Scientist: The surface this minibinder covers is a patch of helices and loops on a putative DNA-binding helix-turn-helix protein from Rhodospirillales.

The target sequence is MTRDRDPDNLKAIGARLRAARLALGLTQKDLYEPLGVKAATWNHWESGKRLPDPLVMVKLKEMHGITIDWIYAGDASSLPFSLAKAVLQAAS

The 92-residue starting binder is DEKYYKIIKFFVENYDNVDELAQSLLDKIDDEFDDGEDDDETELAYEFLQFVMDLGELSKDPAEFEKALIKNFEENEEEYEGVFPLVEALLS

How do they meet?

Colleague: The binder's third helix lies across the target from R18 and L22 to A39 and N43, while its second helix reaches target H44 and K49. All structures and outcomes here are computed, not measured.

Scientist: Binder M53, in the third helix, only grazes target R18, Q28 and N43. Say we engineer in M53→Q. Gain, loss, or no real change in predicted binding?

Colleague: No real change. The glutamine hydrogen-bonds to target Q28, which binder Q50 and D54 already engage, so another partner may add little. We keep M53.

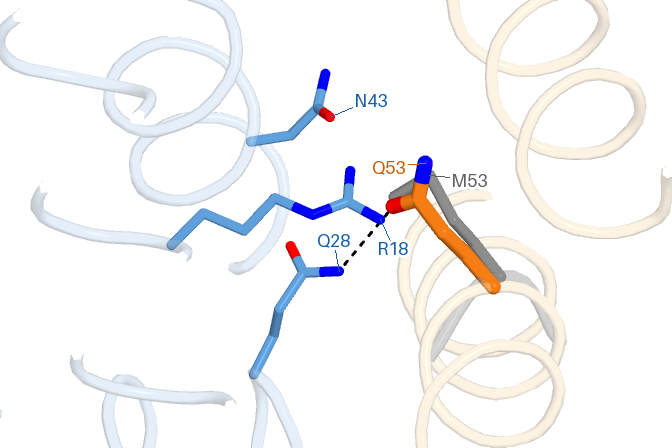
M53→Q beside target R18, Q28 and N43, with the old side chain gray, the new one orange and target residues blue. These views use one predicted model apiece and draw its polar contacts as dashes; the text counts only contacts that most of the models share.

Scientist: Next door, binder D54 forms a salt bridge with target R21, rests against T27 and Q28, and hydrogen-bonds to Q28's side chain and backbone. Is D54→E something I'd regret ordering?

Colleague: Probably; predicted binding gets far worse, and the variant has no reliable placement on the target. The charge is the same, so the extra carbon likely pushes the carboxylate out of register.

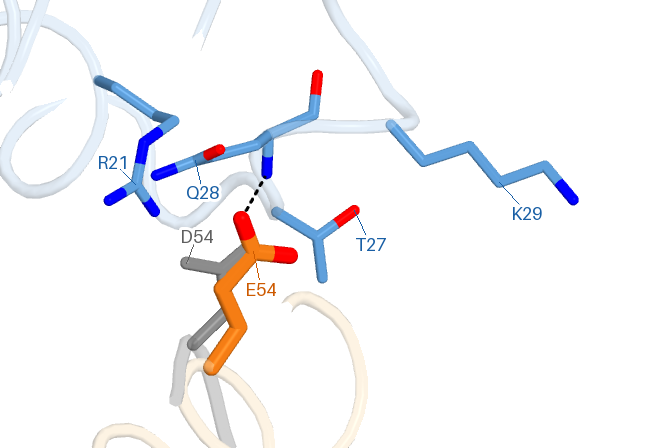
D54→E with target R21, T27, Q28 and K29.

Scientist: I only have budget for improvements. Binder Y46, earlier in that helix, lies against target A39, A40 and N43 and hydrogen-bonds to N43. Does Y46→V qualify?

Colleague: It doesn't; modelled binding goes down. Valine keeps both alanines but loses N43, and binder F51 leaves target T27. It seems too short to span the patch.

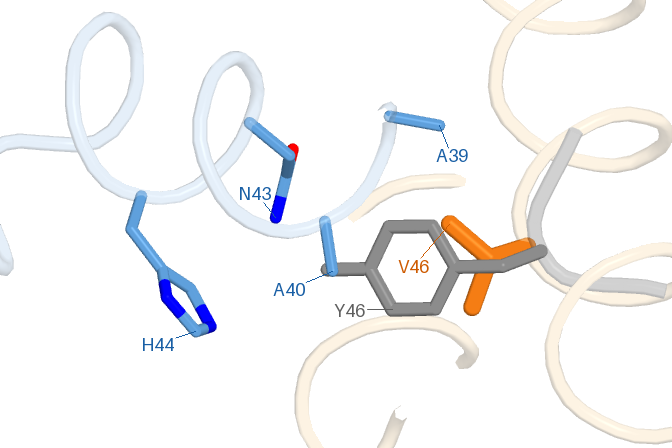
Y46→V with target A39, A40, N43 and H44.

Scientist: Binder L58, farther along the helix, nestles against target L22, G25 and T27. Gain, loss, or no real change with L58→K?

Colleague: A large predicted loss. No convincing complex emerges, probably because lysine brings a charge to a spot suited to nonpolar packing.

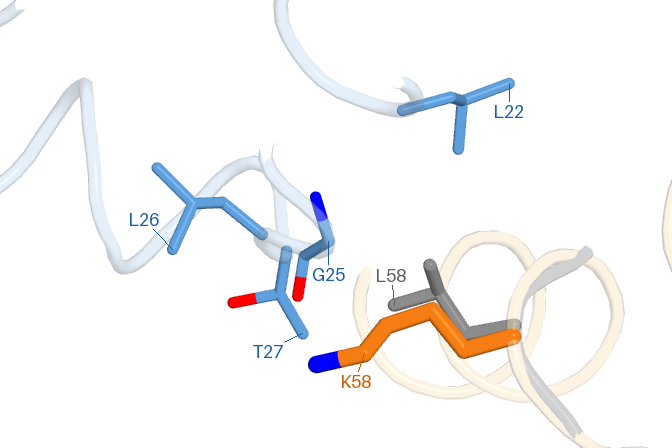
L58→K laid onto the earlier design's pose, with target L22, G25, L26 and T27.

Scientist: Binder E47, also in the third helix, just brushes target K29, Y32 and A39. Would I regret E47→A?

Colleague: Probably; computed binding gets worse. Alanine still skims Y32 and A39, but not K29. Binder L58 picks up target L26, while binder E57 stops packing against target R18. Lost attraction to K29 might matter, though such faint contacts don't settle it.

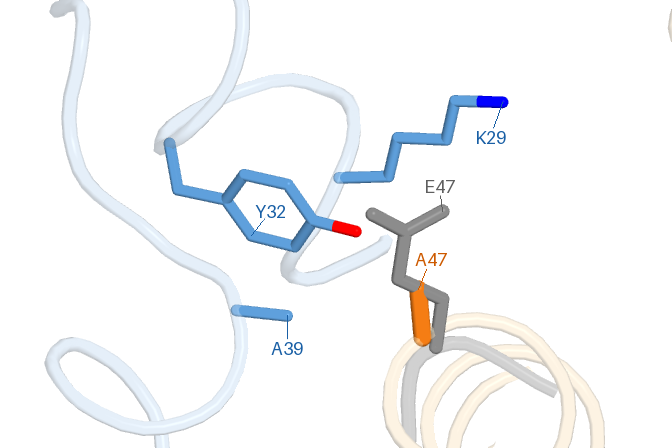
E47→A with target K29, Y32 and A39.

Scientist: Back to binder L58, on target L22, G25 and T27. Does L58→A qualify for my budget?

Colleague: It doesn't; predicted binding falls steeply. Alanine makes no lasting contact. Binder E43 gains a hydrogen bond to target A39's backbone, but binder Y46 loses its bond to target N43, and binder F51 leaves target T27. Being nonpolar apparently isn't enough without leucine's reach.

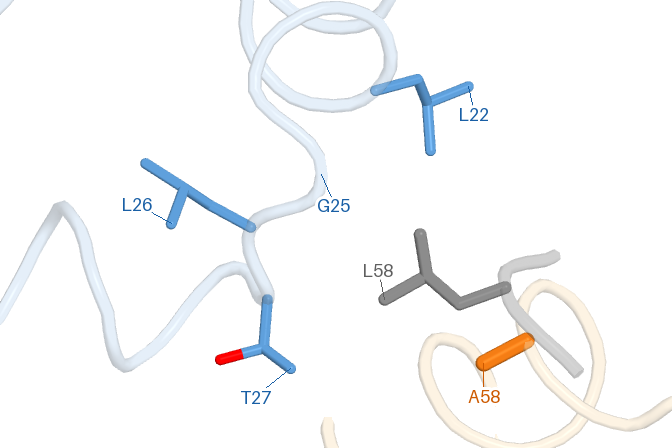
L58→A with target L22, G25, L26 and T27.

Scientist: Say we put L58→N against those same three target residues. Gain, loss, or neither?

Colleague: A large loss in the prediction, with no dependable binding arrangement. Asparagine is roughly leucine's shape but polar, suggesting that this position needs both bulk and hydrophobicity.

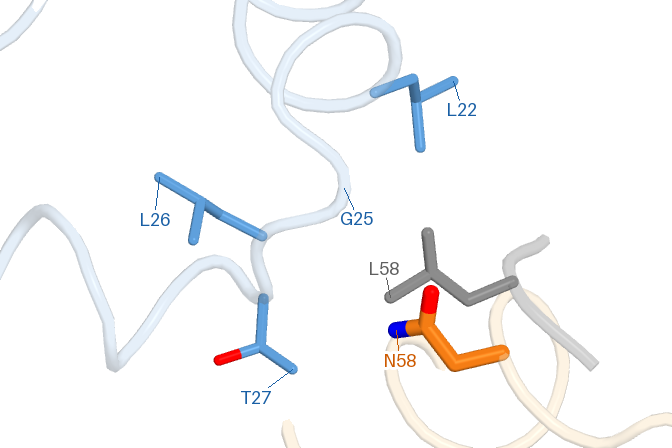
L58→N with target L22, G25, L26 and T27.

Scientist: Binder Q50, midway along the third helix, touches target Q28 and A39, hydrogen-bonding to Q28 and to A39's backbone. Is Q50→S an order I'd regret?

Colleague: Not really; expected binding is about the same. Serine only skims target Q28 and Y32, and binder Y46 loses its bond to target N43. However, binder E43 settles against target K38 and A39 and bonds to A39's backbone, which may compensate. The starting sequence remains the working design.

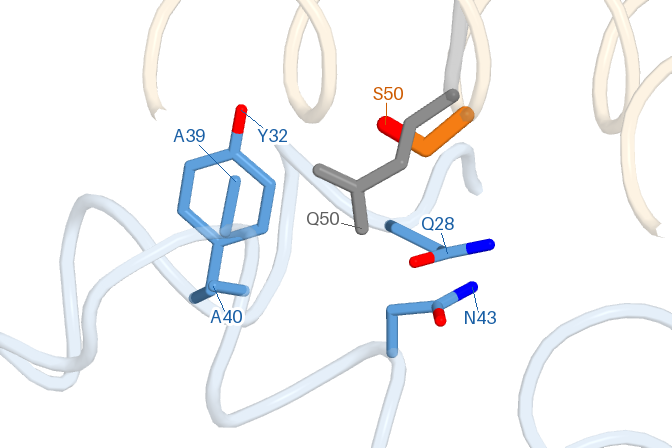
Q50→S with target Q28, Y32, A39, A40 and N43.

Scientist: Binder E57, in the same helix, leans on target R18 and L22 and forms a salt bridge with R18. Does E57→I earn a place in the budget?

Colleague: It does; predicted binding goes up. Isoleucine gives up R18 and keeps L22, which plausibly prefers a hydrocarbon neighbour. Binder L26, D30 and E43 gain packing against target N43, K49 and K38, respectively. Meanwhile, binder D30 no longer packs against target H44, nor binder F51 against target T27, and binder Y46 loses its hydrogen bond, so the cause may not be purely local. E57→I enters the working design.

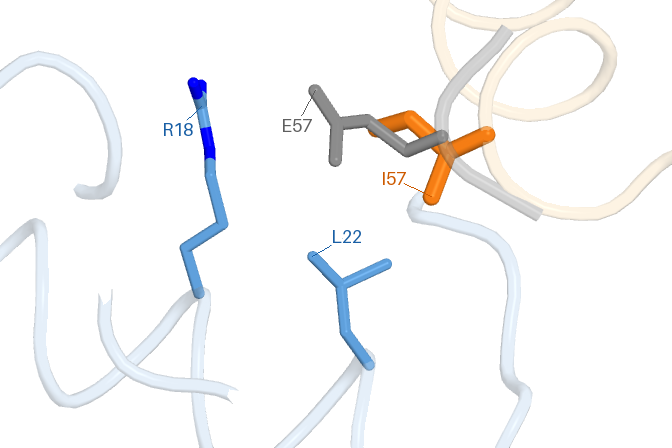
E57→I with target R18 and L22.

Scientist: In that design, binder E47 lightly brushes target Y32 and A39. Say we add E47→F. Gain, loss, or no real change?

Colleague: A large modelled loss. The binder has no trustworthy placement. Removing the charge or adding a bulky ring could be responsible, but the contacts don't show which.

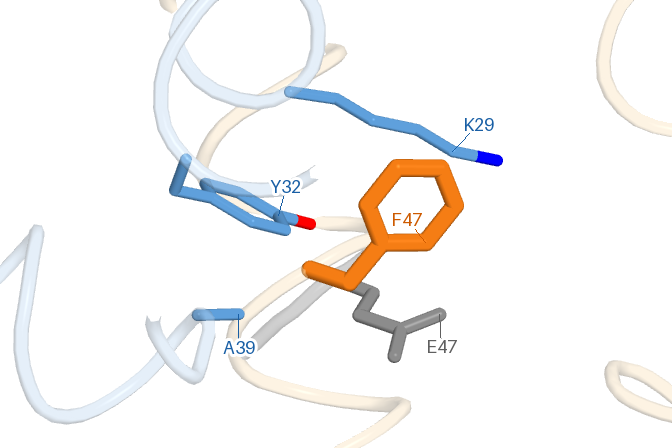
E47→F with target K29, Y32 and A39.

Scientist: Binder D54 still pairs with target R21, touches T27 and hydrogen-bonds to Q28. Would I regret D54→N?

Colleague: Probably; predicted binding is far worse, without a credible docked structure. Asparagine keeps the size but cannot form the salt bridge. Together with D54→E, this suggests that both charge and length matter.

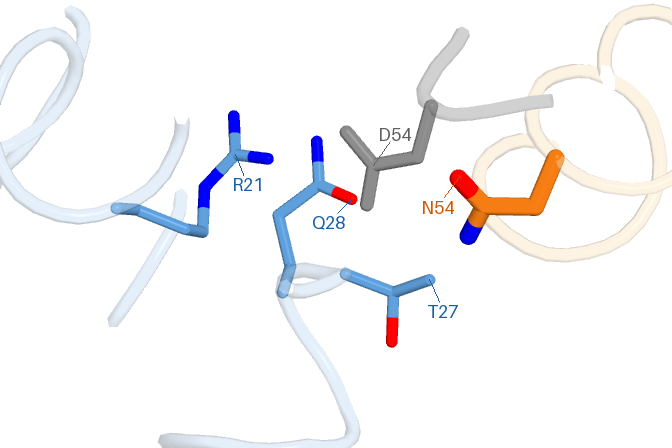
D54→N with target R21, T27 and Q28.

Scientist: Binder Q50 retains its packing and hydrogen bonds with target Q28 and A39. Does Q50→F qualify as an improvement?

Colleague: It doesn't; computed binding drops sharply. The ring touches target Q28, Y32, A39, W42 and N43, but makes no hydrogen bonds. Binder D54 loses its packing and side-chain bond with Q28, and binder D38 loses a salt bridge to target K38. Since serine is tolerated, the likely problem is bulk disturbing the neighbours.

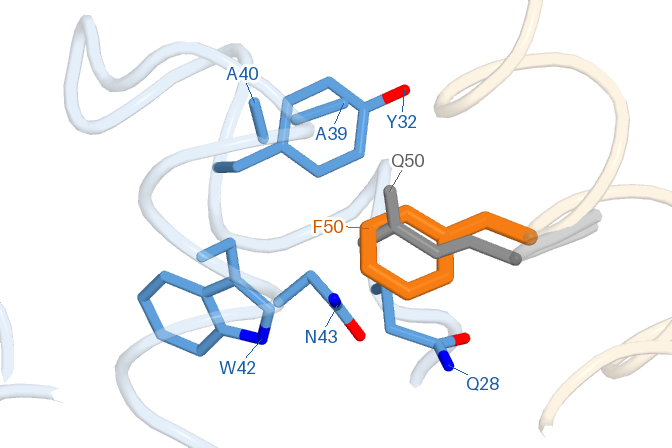
Q50→F with target Q28, Y32, A39, A40, W42 and N43.

Scientist: Binder Y46 now covers target A39, A40 and N43 without a hydrogen bond. Gain, loss, or neither for Y46→L?

Colleague: A large predicted loss. Leucine holds only A40. Binder L26 and E43 lose packing too, despite gains for binder F51 and L58 on target T27 and L22. As with valine, an aliphatic side chain seems unable to replace the broad ring.

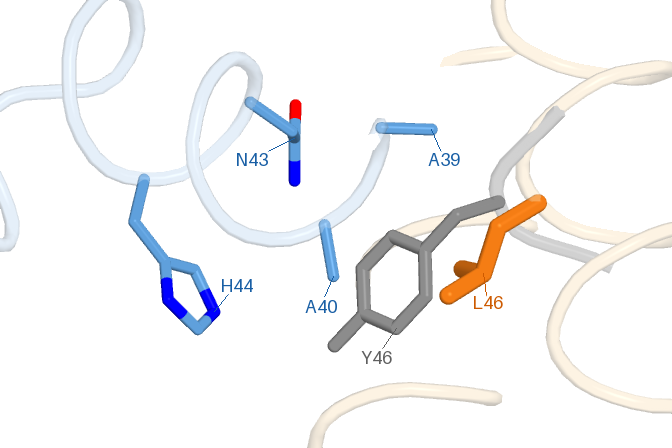
Y46→L with target A39, A40, N43 and H44.

Scientist: Binder E43, early in the third helix, rests on target K38 and A39 and hydrogen-bonds to the backbone of A39 and A40. Would I regret ordering E43→W?

Colleague: Probably; modelled binding gets much worse. Tryptophan touches only K38. Binder Q50 and L58 gain some packing, but binder L26 leaves target N43, and binder D38 loses its salt bridge. A carboxylate can accept hydrogen bonds from backbone amides and tryptophan cannot, which likely matters here.

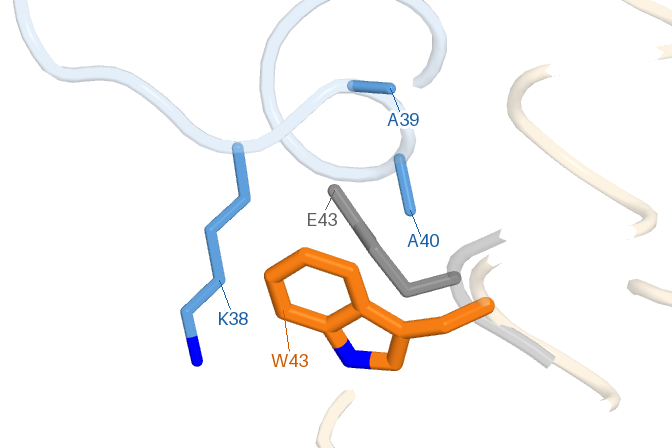
E43→W with target K38, A39 and A40.

Scientist: Consider binder E47 again, with its faint contact to target Y32 and A39. Does E47→Y make the budget?

Colleague: It doesn't; expected binding goes far down. Tyrosine lies against target K29, which doesn't explain the drop. With alanine and phenylalanine also faring worse, I infer that the acid helps and rings fit poorly.

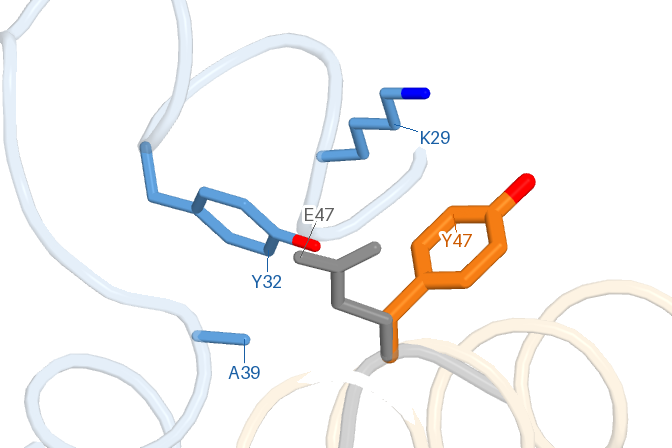
E47→Y with target K29, Y32 and A39.

Scientist: Binder L55, in the third helix, has no consistent contact with the target. Say we engineer in L55→Y. Gain, loss, or no real change?

Colleague: A predicted gain. Tyrosine reaches target T27, probably extending the packing that binder D54 and L58 supply there. L55→Y joins the working design.

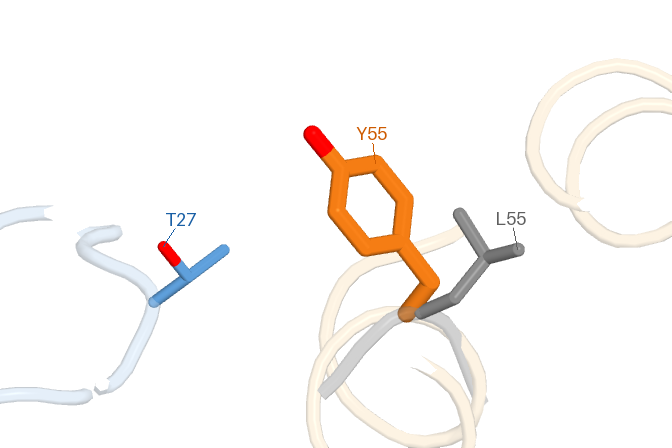
L55→Y with target T27.

Scientist: Which design comes out best overall?

Colleague: The one carrying E57→I + L55→Y. It is predicted to bind far better than the start, with a confidently modelled interface.

Its sequence is DEKYYKIIKFFVENYDNVDELAQSLLDKIDDEFDDGEDDDETELAYEFLQFVMDYGILSKDPAEFEKALIKNFEENEEEYEGVFPLVEALLS

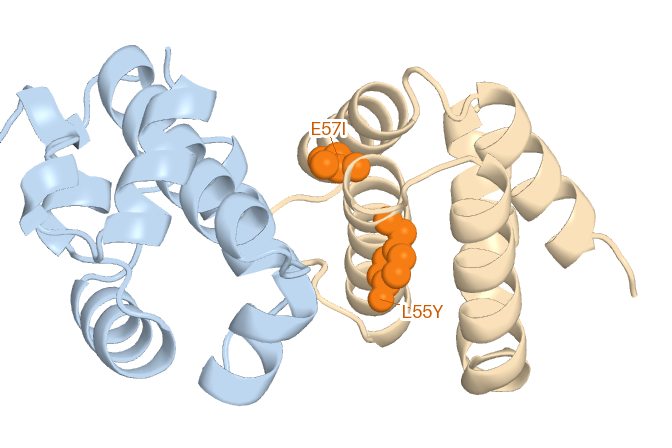
The whole final complex, with the target pale blue, the binder pale orange and the side chains changed by E57→I + L55→Y as orange spheres.

Scientist: So what does this target want from a binder?

Colleague: The predictions favor a third helix anchored by a short acid, D54, at target R21 and Q28, and a full-sized hydrophobic residue, L58, at target L22, G25 and T27. Around target A39 and A40, they favor binder Y46's broad ring and binder E43's backbone hydrogen bonds. The gains come from nonpolar I57 against target L22 and aromatic Y55 against target T27. Binder acids D27, D30, D35 and D38 also pair with the target's basic K49, R50 and K38, though no variant tests them directly.

The predictions argue against lengthening or neutralizing binder D54, making L58 small or polar, trading Y46 for a smaller aliphatic residue, or putting rings at binder positions 43, 47 and 50. Serine at 50 and glutamine at 53 are tolerated in the starting design, while E47 is worth keeping despite how little it touches.